# A minibinder for the helical face of Serendipita replication factor A protein 3

A tryptophan near the C-terminus of Serendipita replication factor A protein 3 marks one end of the site considered here. Beside it lie a tyrosine and a group of basic residues, and the site continues along a largely nonpolar helix. The binder is a helical protein of 64 residues. All structures and effects on binding described here are computational predictions, not laboratory measurements.

Target sequence: MDHKAPRVNAARMRSYLGETVRCPCKIKSINGNRAVVELADGGDIEVSISDDGNIRDKFVEIVGKVETPTTLKMFTALNLGDNIDMAAVNHTIELMHTAVMAEYWGTKP

Starting binder sequence: MLEEEIEKLDPKERKLFRKKLKKLRKFLKKRGFSDKTIDGIAKVFVKLMRLGDYKPMKKALENL

Computed backbone of the complex, before any changes:
């Protein structure tokens, strides 16, 4: 796939079932091959991970496949640091999903 | 600080973002966001450019 995947919050996961998305999130817990993360709108999802070697920060962006409205299979994670304004991220995700912006970000308005 | 984040961009990204920042702020004010929230969104946009989203960001900013 030549295009970057759309960024989503928890409320929008159901619109992308079976598709690859990017999820900015806060790590809440990691236990083995499973993580619980809080997406930008405050909703929790469960993430299936292959290993936790690259997740170092409190905030990450997870690229993965939407398996159910509340679960994601992780392909990769990008560390975003320990101080991210998730309300601003959520406003940005919602802006990306507006009709005027959707074509630039590959989102479903 | 937003300016500190902008300075971390490479030169073409920095030039693009600075050229379009006033129009982005005006666009977001029309959507009802406070100046504080607009600063937050702008910082997120800067981070997205650093993550390799230059091409879609350029198209979005150019069509504001």
């Amino acid at each position: 796939m030549d295009h970057k995947a759309p960024r989503v919050n928890a409320a929008r996961m159901r619109s992308y079932l079976g598709e690859t998305v990017r999820c900015p999130c806060k790590i809440k817990s990691i236990n083995g091959n499973r993580a619980v993360v809080e997406l930008a709108d405050g909703g929790d999802i469960e993430v299936s991970i292959s290993d936790d070697g690259n997740i170092r920060d409190k905030f990450v962006e997870i690229v993965g496949k939407v398996e159910t409205p509340t679960t994601l299979k992780m392909f990769t994670a990008l560390n975003l640091g320990d101080n991210i304004d998730m309300a601003a991220v959520n406003h940005t995700i919602e802006l990306m999903h507006t009709a005027v912006m959707a074509e630039y970000w590959g989102t479903k308005p | 600080m937003l300016e500190e984040e902008i300075e971390k961009l490479d030169p073409k990204e920095r030039k693009l973002f600075r050229k379009k920042l006033k129009k982005l702020r005006k666009f977001l004010k029309k959507r009802g966001f406070s100046d504080k929230t607009i600063d937050g969104i702008a910082k997120v946009f800067v981070k997205l450019m650093r993550l390799g989203d230059y091409k879609p960001m350029k198209k979005a900013l150019e069509n504001l």

Each candidate is made from, and compared with, the best design so far, called the reference. Mutations always refer to the binder.

## The third helix and its neighbors

The verdict on Val44→Phe with Leu48→Phe, both in the binder's third helix, is reduced predicted binding. Val44 rests against Ala88, Val89 and Thr92 of the target helix, whereas Phe44 gives up Thr92 and reaches Ile84. Phe48 keeps the contact of Leu48 with target Arg7 and adds Thr92 and Met96. Two rings about a turn apart may crowd this surface, but neither can be blamed individually.

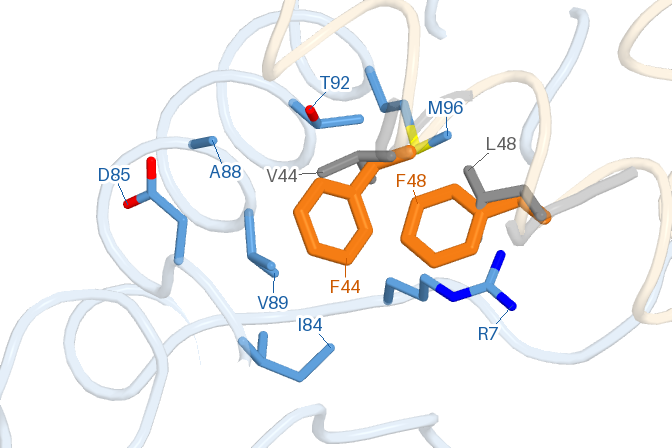
Val44→Phe and Leu48→Phe near target Arg7, Ile84, Ala88, Val89, Thr92 and Met96, with old side chains in gray, new ones in orange and target residues in blue. These views use one predicted model apiece and draw its polar contacts as dashes; only those that persist from model to model count as bonds in the text.

Leu51→Ile, at the end of the same helix, yields a binder predicted to be about equivalent to the reference. Both isomers touch Leu78 on a target strand, which suggests that this nonpolar contact tolerates a shift in branching. Leu51 stays.

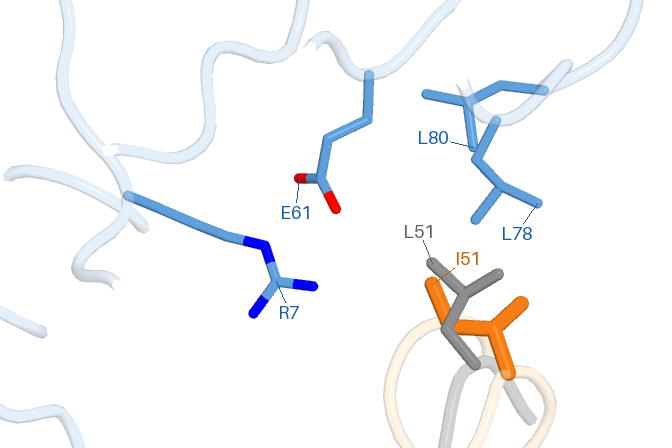
Leu51→Ile with target Arg7, Glu61, Leu78 and Leu80.

In mutant Gly40→Ile, predicted binding is greatly diminished. Gly40, also in the third helix, only grazes target Ala88, and the mutant cannot be placed reliably on the target. A plausible reading is that the helices approach too closely here to admit a branched side chain.

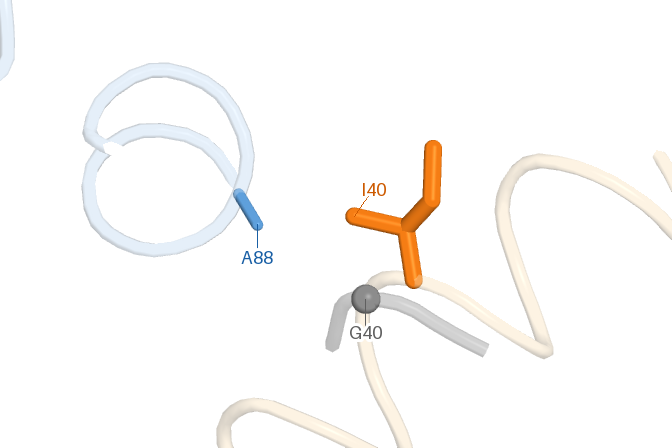
Gly40→Ile opposite target Ala88.

## The second helix and the N-terminus

The verdict on Phe27→Leu with Arg31→Tyr is sharply reduced binding in the prediction. In the reference, these second-helix residues cover the end of the target helix and the following loop: Phe27 meets Leu95, Val100 and Met101, and Arg31 meets Thr98. The candidate has no dependable binding geometry. Lost aromatic coverage at 27 or a poorly accommodated ring at 31 could each be responsible.

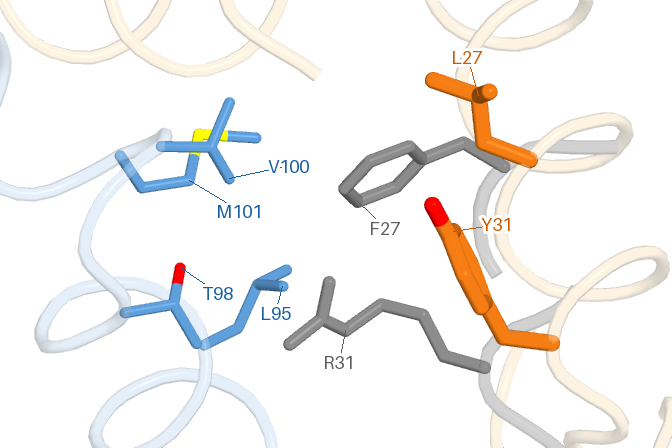
Phe27→Leu and Arg31→Tyr overlaid on the reference pose, with target Leu95, Thr98, Val100 and Met101.

Met1→Ser, applied to the binder's N-terminus, yields a tighter predicted binder. Neither residue has a lasting contact with the target, so the interface does not explain the gain. Serine may simply suit an exposed helix start better than methionine does. This candidate becomes the reference.

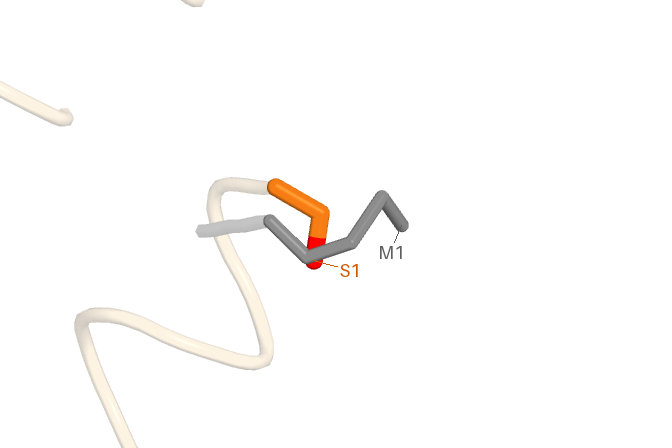
Met1→Ser, with no target residue near enough to be drawn.

## Around target Trp105, Leu95 and Tyr104

Mutant Met57→Gln shows much weaker computed binding. Met57, in the binder's fourth helix, lies against target Trp105, and with glutamine the complex becomes uncertain. The side chains are similar in length, so the likely problem is a polar amide where a thioether complemented the indole ring.

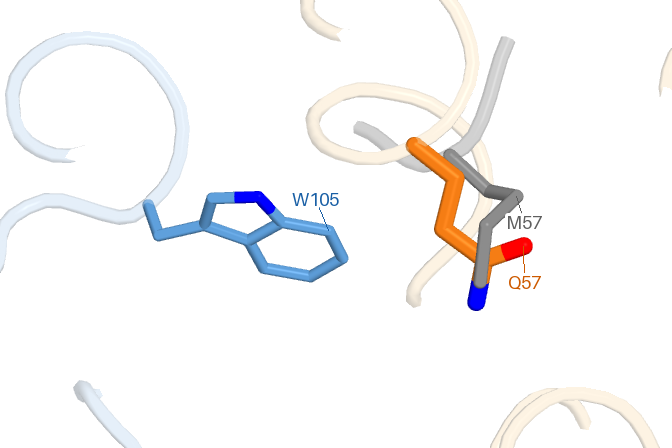
Met57→Gln beside target Trp105.

For Leu28→Met with Phe45→Leu, the predicted verdict is a large loss of binding. Leu28 in the second helix and Phe45 in the third converge on target Leu95, and Phe45 also touches Thr92. No trustworthy pose emerges for the pair. Both replacements are hydrophobic, which suggests that shape matters as well, although their effects are not separated.

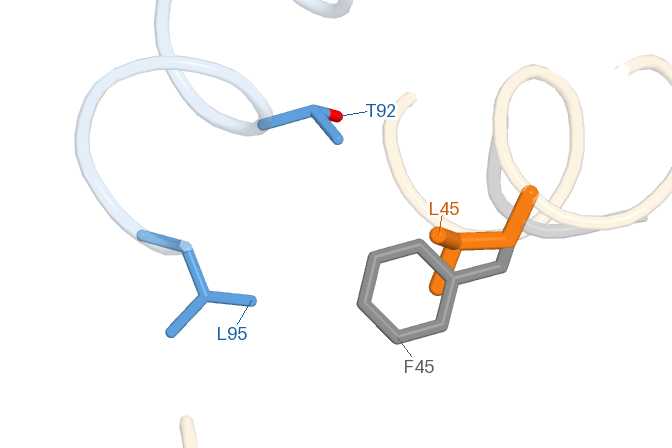
Phe45→Leu with target Thr92 and Leu95.

Asn63→Thr, near the end of the fourth helix, yields a looser modelled binder. Threonine keeps both the hydrogen bond and the packing that asparagine makes with target Tyr104, so the contacts do not account for the decline. The reference retains Asn63.

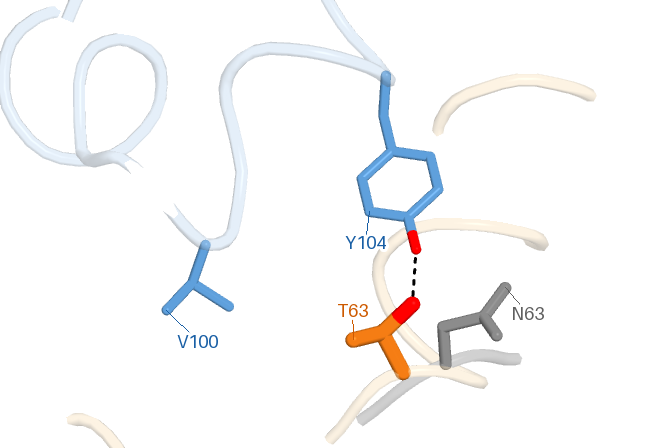
Asn63→Thr with target Val100 and Tyr104.

## Facing the target helix

In mutant Ile41→Thr, expected binding falls steeply. Ile41, in the third helix, presses against target His91, while the threonine variant finds no convincing position on the target. Threonine keeps the β-branch but is smaller and more polar, so nonpolar bulk appears to be what this position supplies.

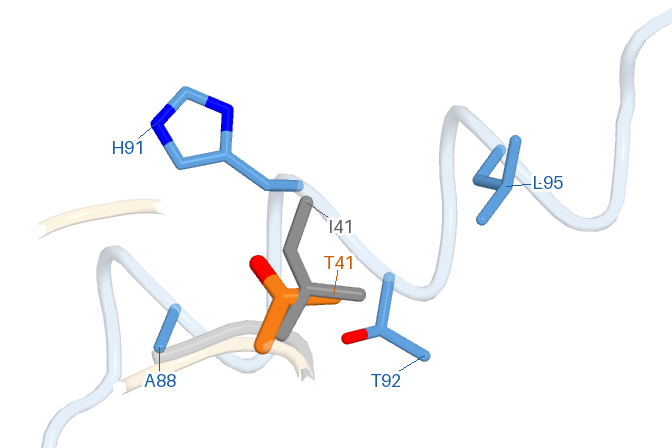
Ile41→Thr facing target Ala88, His91, Thr92 and Leu95.

The verdict on Val44→Asn is greatly reduced predicted binding. The fit of valine against target Ala88, Val89 and Thr92 gives way to an unreliable complex, perhaps because an amide would be buried without adequate hydrogen-bond partners. Together with the earlier candidate carrying Phe44, this is consistent with a preference for a compact nonpolar residue.

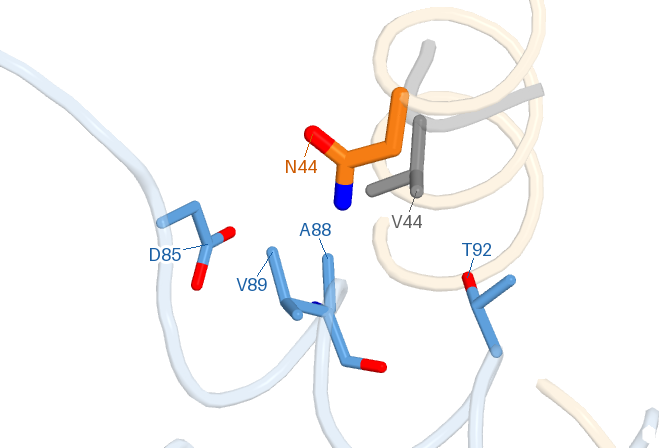
Val44→Asn facing target Asp85, Ala88, Val89 and Thr92.

## The basic patch and the flanks of the target helix

Asp53→Asn, at the start of the fourth helix, yields a binder computed to hold the target more loosely. In the reference, Asp53 forms salt bridges with target Lys4, Arg7 and Arg22 and touches Trp105. Asparagine manages only a hydrogen bond to Arg7, although binder Leu48 now meets Trp105. Since the shape hardly changes, the missing negative charge is the probable cause.

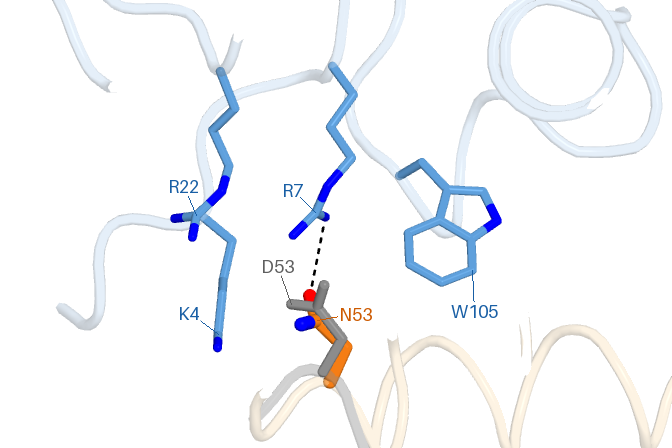
Asp53→Asn among target Lys4, Arg7, Arg22 and Trp105.

Mutant Leu28→Arg has severely diminished binding in the model. The second-helix leucine contacts target Leu95, and its replacement leaves the docking unresolved. A long, charged side chain is presumably a poor partner for this nonpolar spot, and it may also disturb the binder's own core.

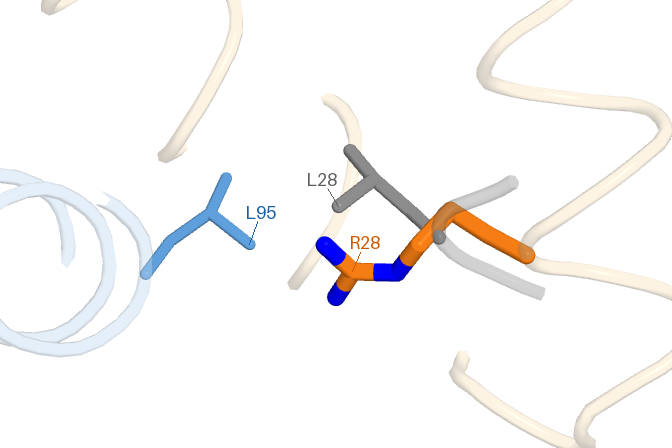
Leu28→Arg overlaid on the reference pose, with target Leu95.

The verdict on Phe33→Leu with Leu51→Phe is weaker predicted binding. Phe33, in the loop between the second and third helices, lies against target His91, and leucine fails to maintain that contact. Position 51, which touches target Leu80 in this reference, spans Leu78 and Leu80 as phenylalanine. The loss at His91 may outweigh that wider coverage, but the ring at 51 could also carry a cost.

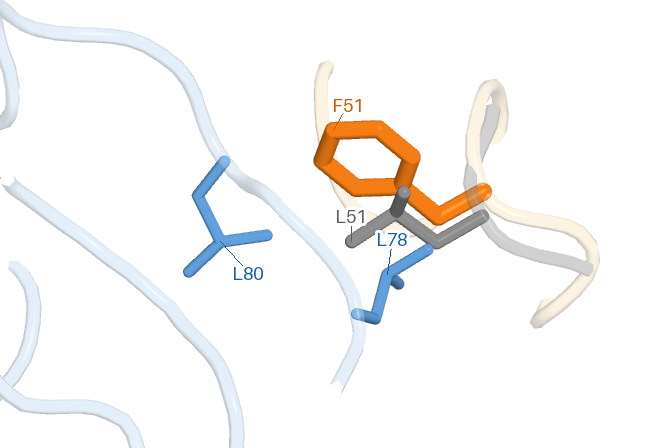
Leu51→Phe with target Leu78 and Leu80.

## Along the fourth helix

Lys59→Tyr, applied to the reference, yields a far looser predicted binder. Tyrosine keeps the lysine's contact with target Tyr104 and also reaches target Met1. Meanwhile, target Trp105 loses binder Asp53 and gains Leu48. This rearrangement may indicate a less favorable seating of the helix, though it does not clearly explain so large a drop.

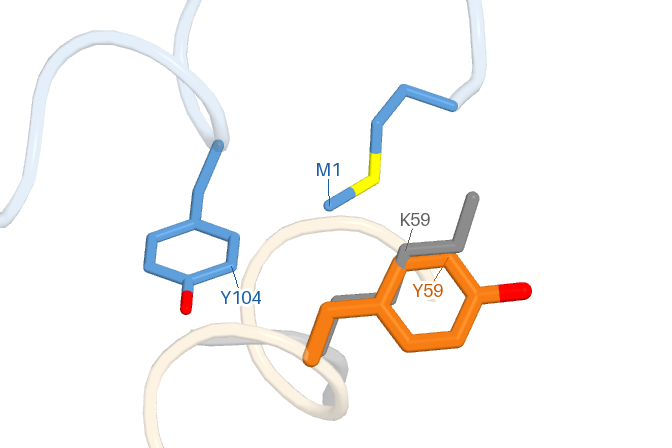
Lys59→Tyr with target Met1 and Tyr104.

In mutant Gly52→Gln, computed binding is strongly diminished. Gly52 forms the turn into the fourth helix and only brushes target Lys4, and the glutamine variant has no well-defined placement. Glycine can adopt backbone angles that are costly for other residues, so the mutation may distort the turn that presents Asp53 to the basic patch.

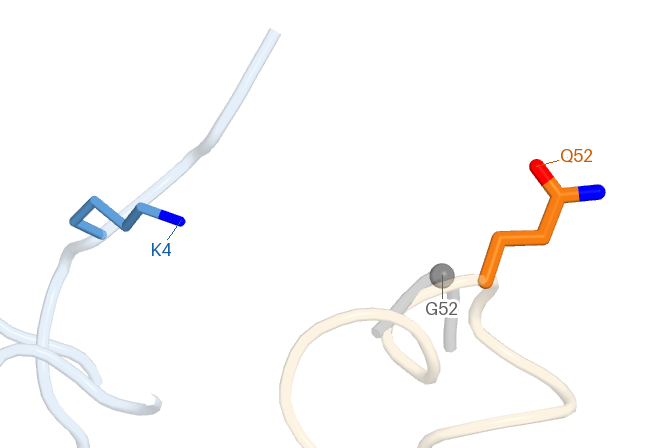
Gly52→Gln near target Lys4.

The verdict on Leu64→Met, at the binder's C-terminus, is reduced binding in the model. Methionine turns a marginal contact with target Met101 into a firm one, and binder Ala60 also comes to touch Met101. However, binder Arg31 leaves target Thr98 and binder Asp53 leaves Trp105. The local gain seems to come at the expense of the fit elsewhere.

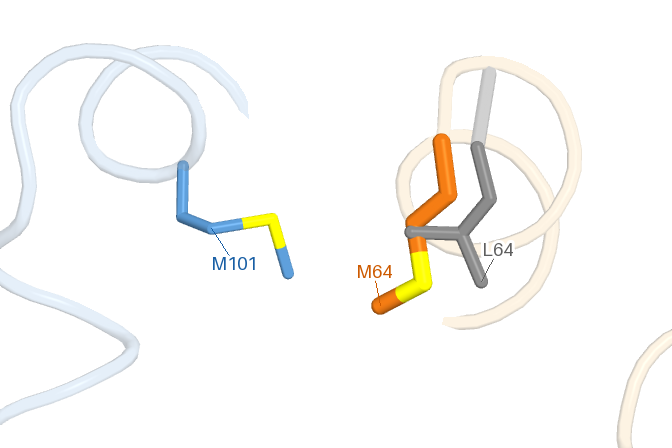
Leu64→Met beside target Met101.

Ala60→Ser, within the fourth helix, yields a much tighter predicted binder. Alanine rests on target Tyr104, whereas serine lies against Met101 and hydrogen-bonds to Trp105. Binder Pro56 now meets Tyr104 and binder Ile41 reaches Leu95, while the contacts of Arg31 with target Thr98 and of Lys47 with target Ile84 disappear. The hydroxyl probably helps by supplying a polar partner for the tryptophan with very little added bulk. Ser60 joins Ser1 in the new reference.

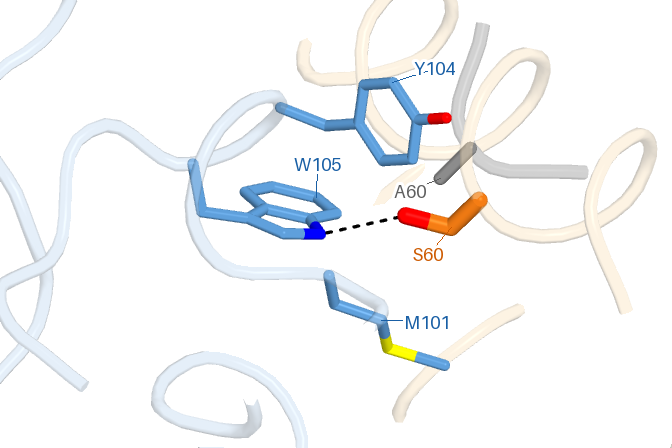
Ala60→Ser with target Met101, Tyr104 and Trp105.

## The center and rim of the site

In the mutant combining Leu48→Tyr and Leu64→Ile, predicted binding is enhanced. Leu48 in this reference only skims target Arg7, Thr92, Met96 and Trp105, while tyrosine settles against Arg7, Thr92 and Met96. Ile64 remains peripheral, with light contact to target Val100 and Met101. Binder Arg31 gains target Leu95, and binder Lys47 recovers Ile84.

Better filling of the space at 48 is an attractive explanation, but no candidate isolates it. Phe48 reached the same target residues in a candidate that fared worse, so the difference may lie in the accompanying Phe44, the tyrosine hydroxyl or the other mutations now present. Both Tyr48 and Ile64 are carried forward.

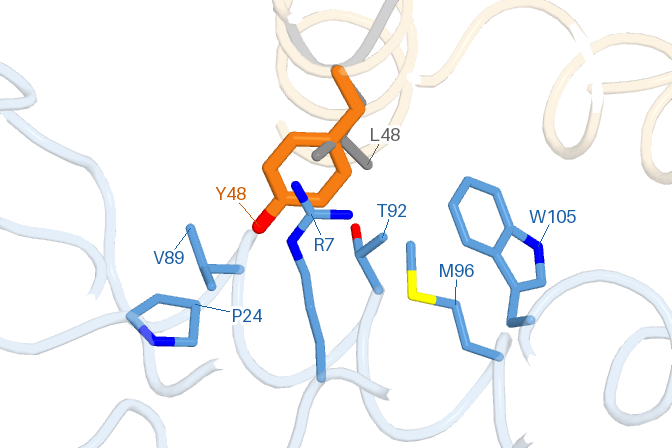
Leu48→Tyr with target Arg7, Pro24, Val89, Thr92, Met96 and Trp105.

The verdict on Arg31→Lys is essentially unchanged predicted binding. Either side chain reaches from the second helix to target Leu95, probably through its aliphatic portion, so the guanidinium group appears dispensable. Binder Lys47 loses target Ile84 without evident penalty. The reference keeps Arg31.

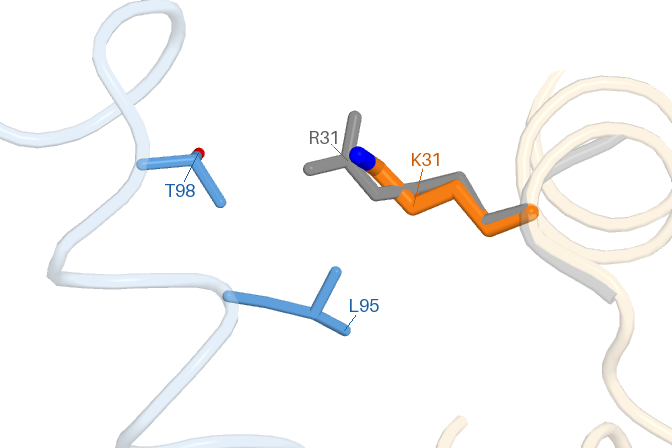
Arg31→Lys with target Leu95 and Thr98.

## What the predictions favor

The best design carries Met1→Ser, Leu48→Tyr, Ala60→Ser and Leu64→Ile. It is predicted to bind far better than the starting design, and its interface is modelled with confidence.

Final binder sequence: SLEEEIEKLDPKERKLFRKKLKKLRKFLKKRGFSDKTIDGIAKVFVKYMRLGDYKPMKKSLENI

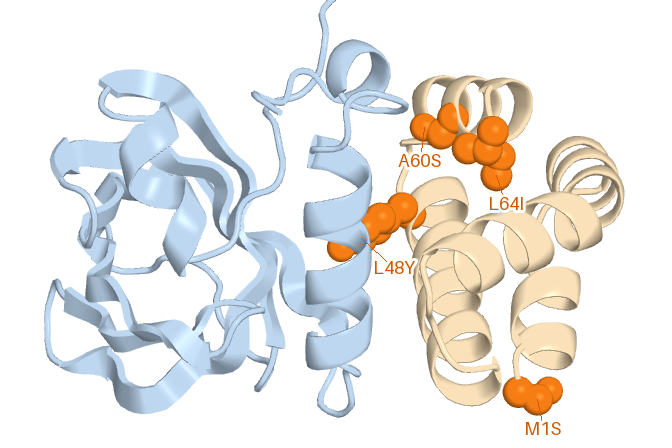
The final complex, with the target in pale blue, the binder in pale orange and side chains that differ from the start as orange spheres.

Along the target helix, from Ala88 to Met96, the predictions favor closely fitted nonpolar side chains. Binder Val44 covers Ala88, Val89 and Thr92, Ile41 and Phe33 meet His91, and Leu28, Ile41 and Phe45 gather around Leu95. The support for Leu28, Ile41 and Val44 comes from single mutations, whereas Phe27, Phe33, Phe45 and Tyr48 are supported only by paired ones.

At the target's basic patch of Lys4, Arg7 and Arg22, they favor a carboxylate at binder position 53, preceded by glycine. Around target Trp105 they favor nonpolar Met57 and the small hydrogen-bonding Ser60, with Lys59 and Asn63 alongside Tyr104. Position 51 accepts leucine or isoleucine, and position 31 accepts arginine or lysine.

The predictions argue against polar or charged replacements at binder positions 28, 41, 44 and 57, bulk at glycines 40 and 52, and neutralizing Asp53. Added contact is not enough in itself, since Tyr59 and Met64 each touch more of the target yet weaken predicted binding.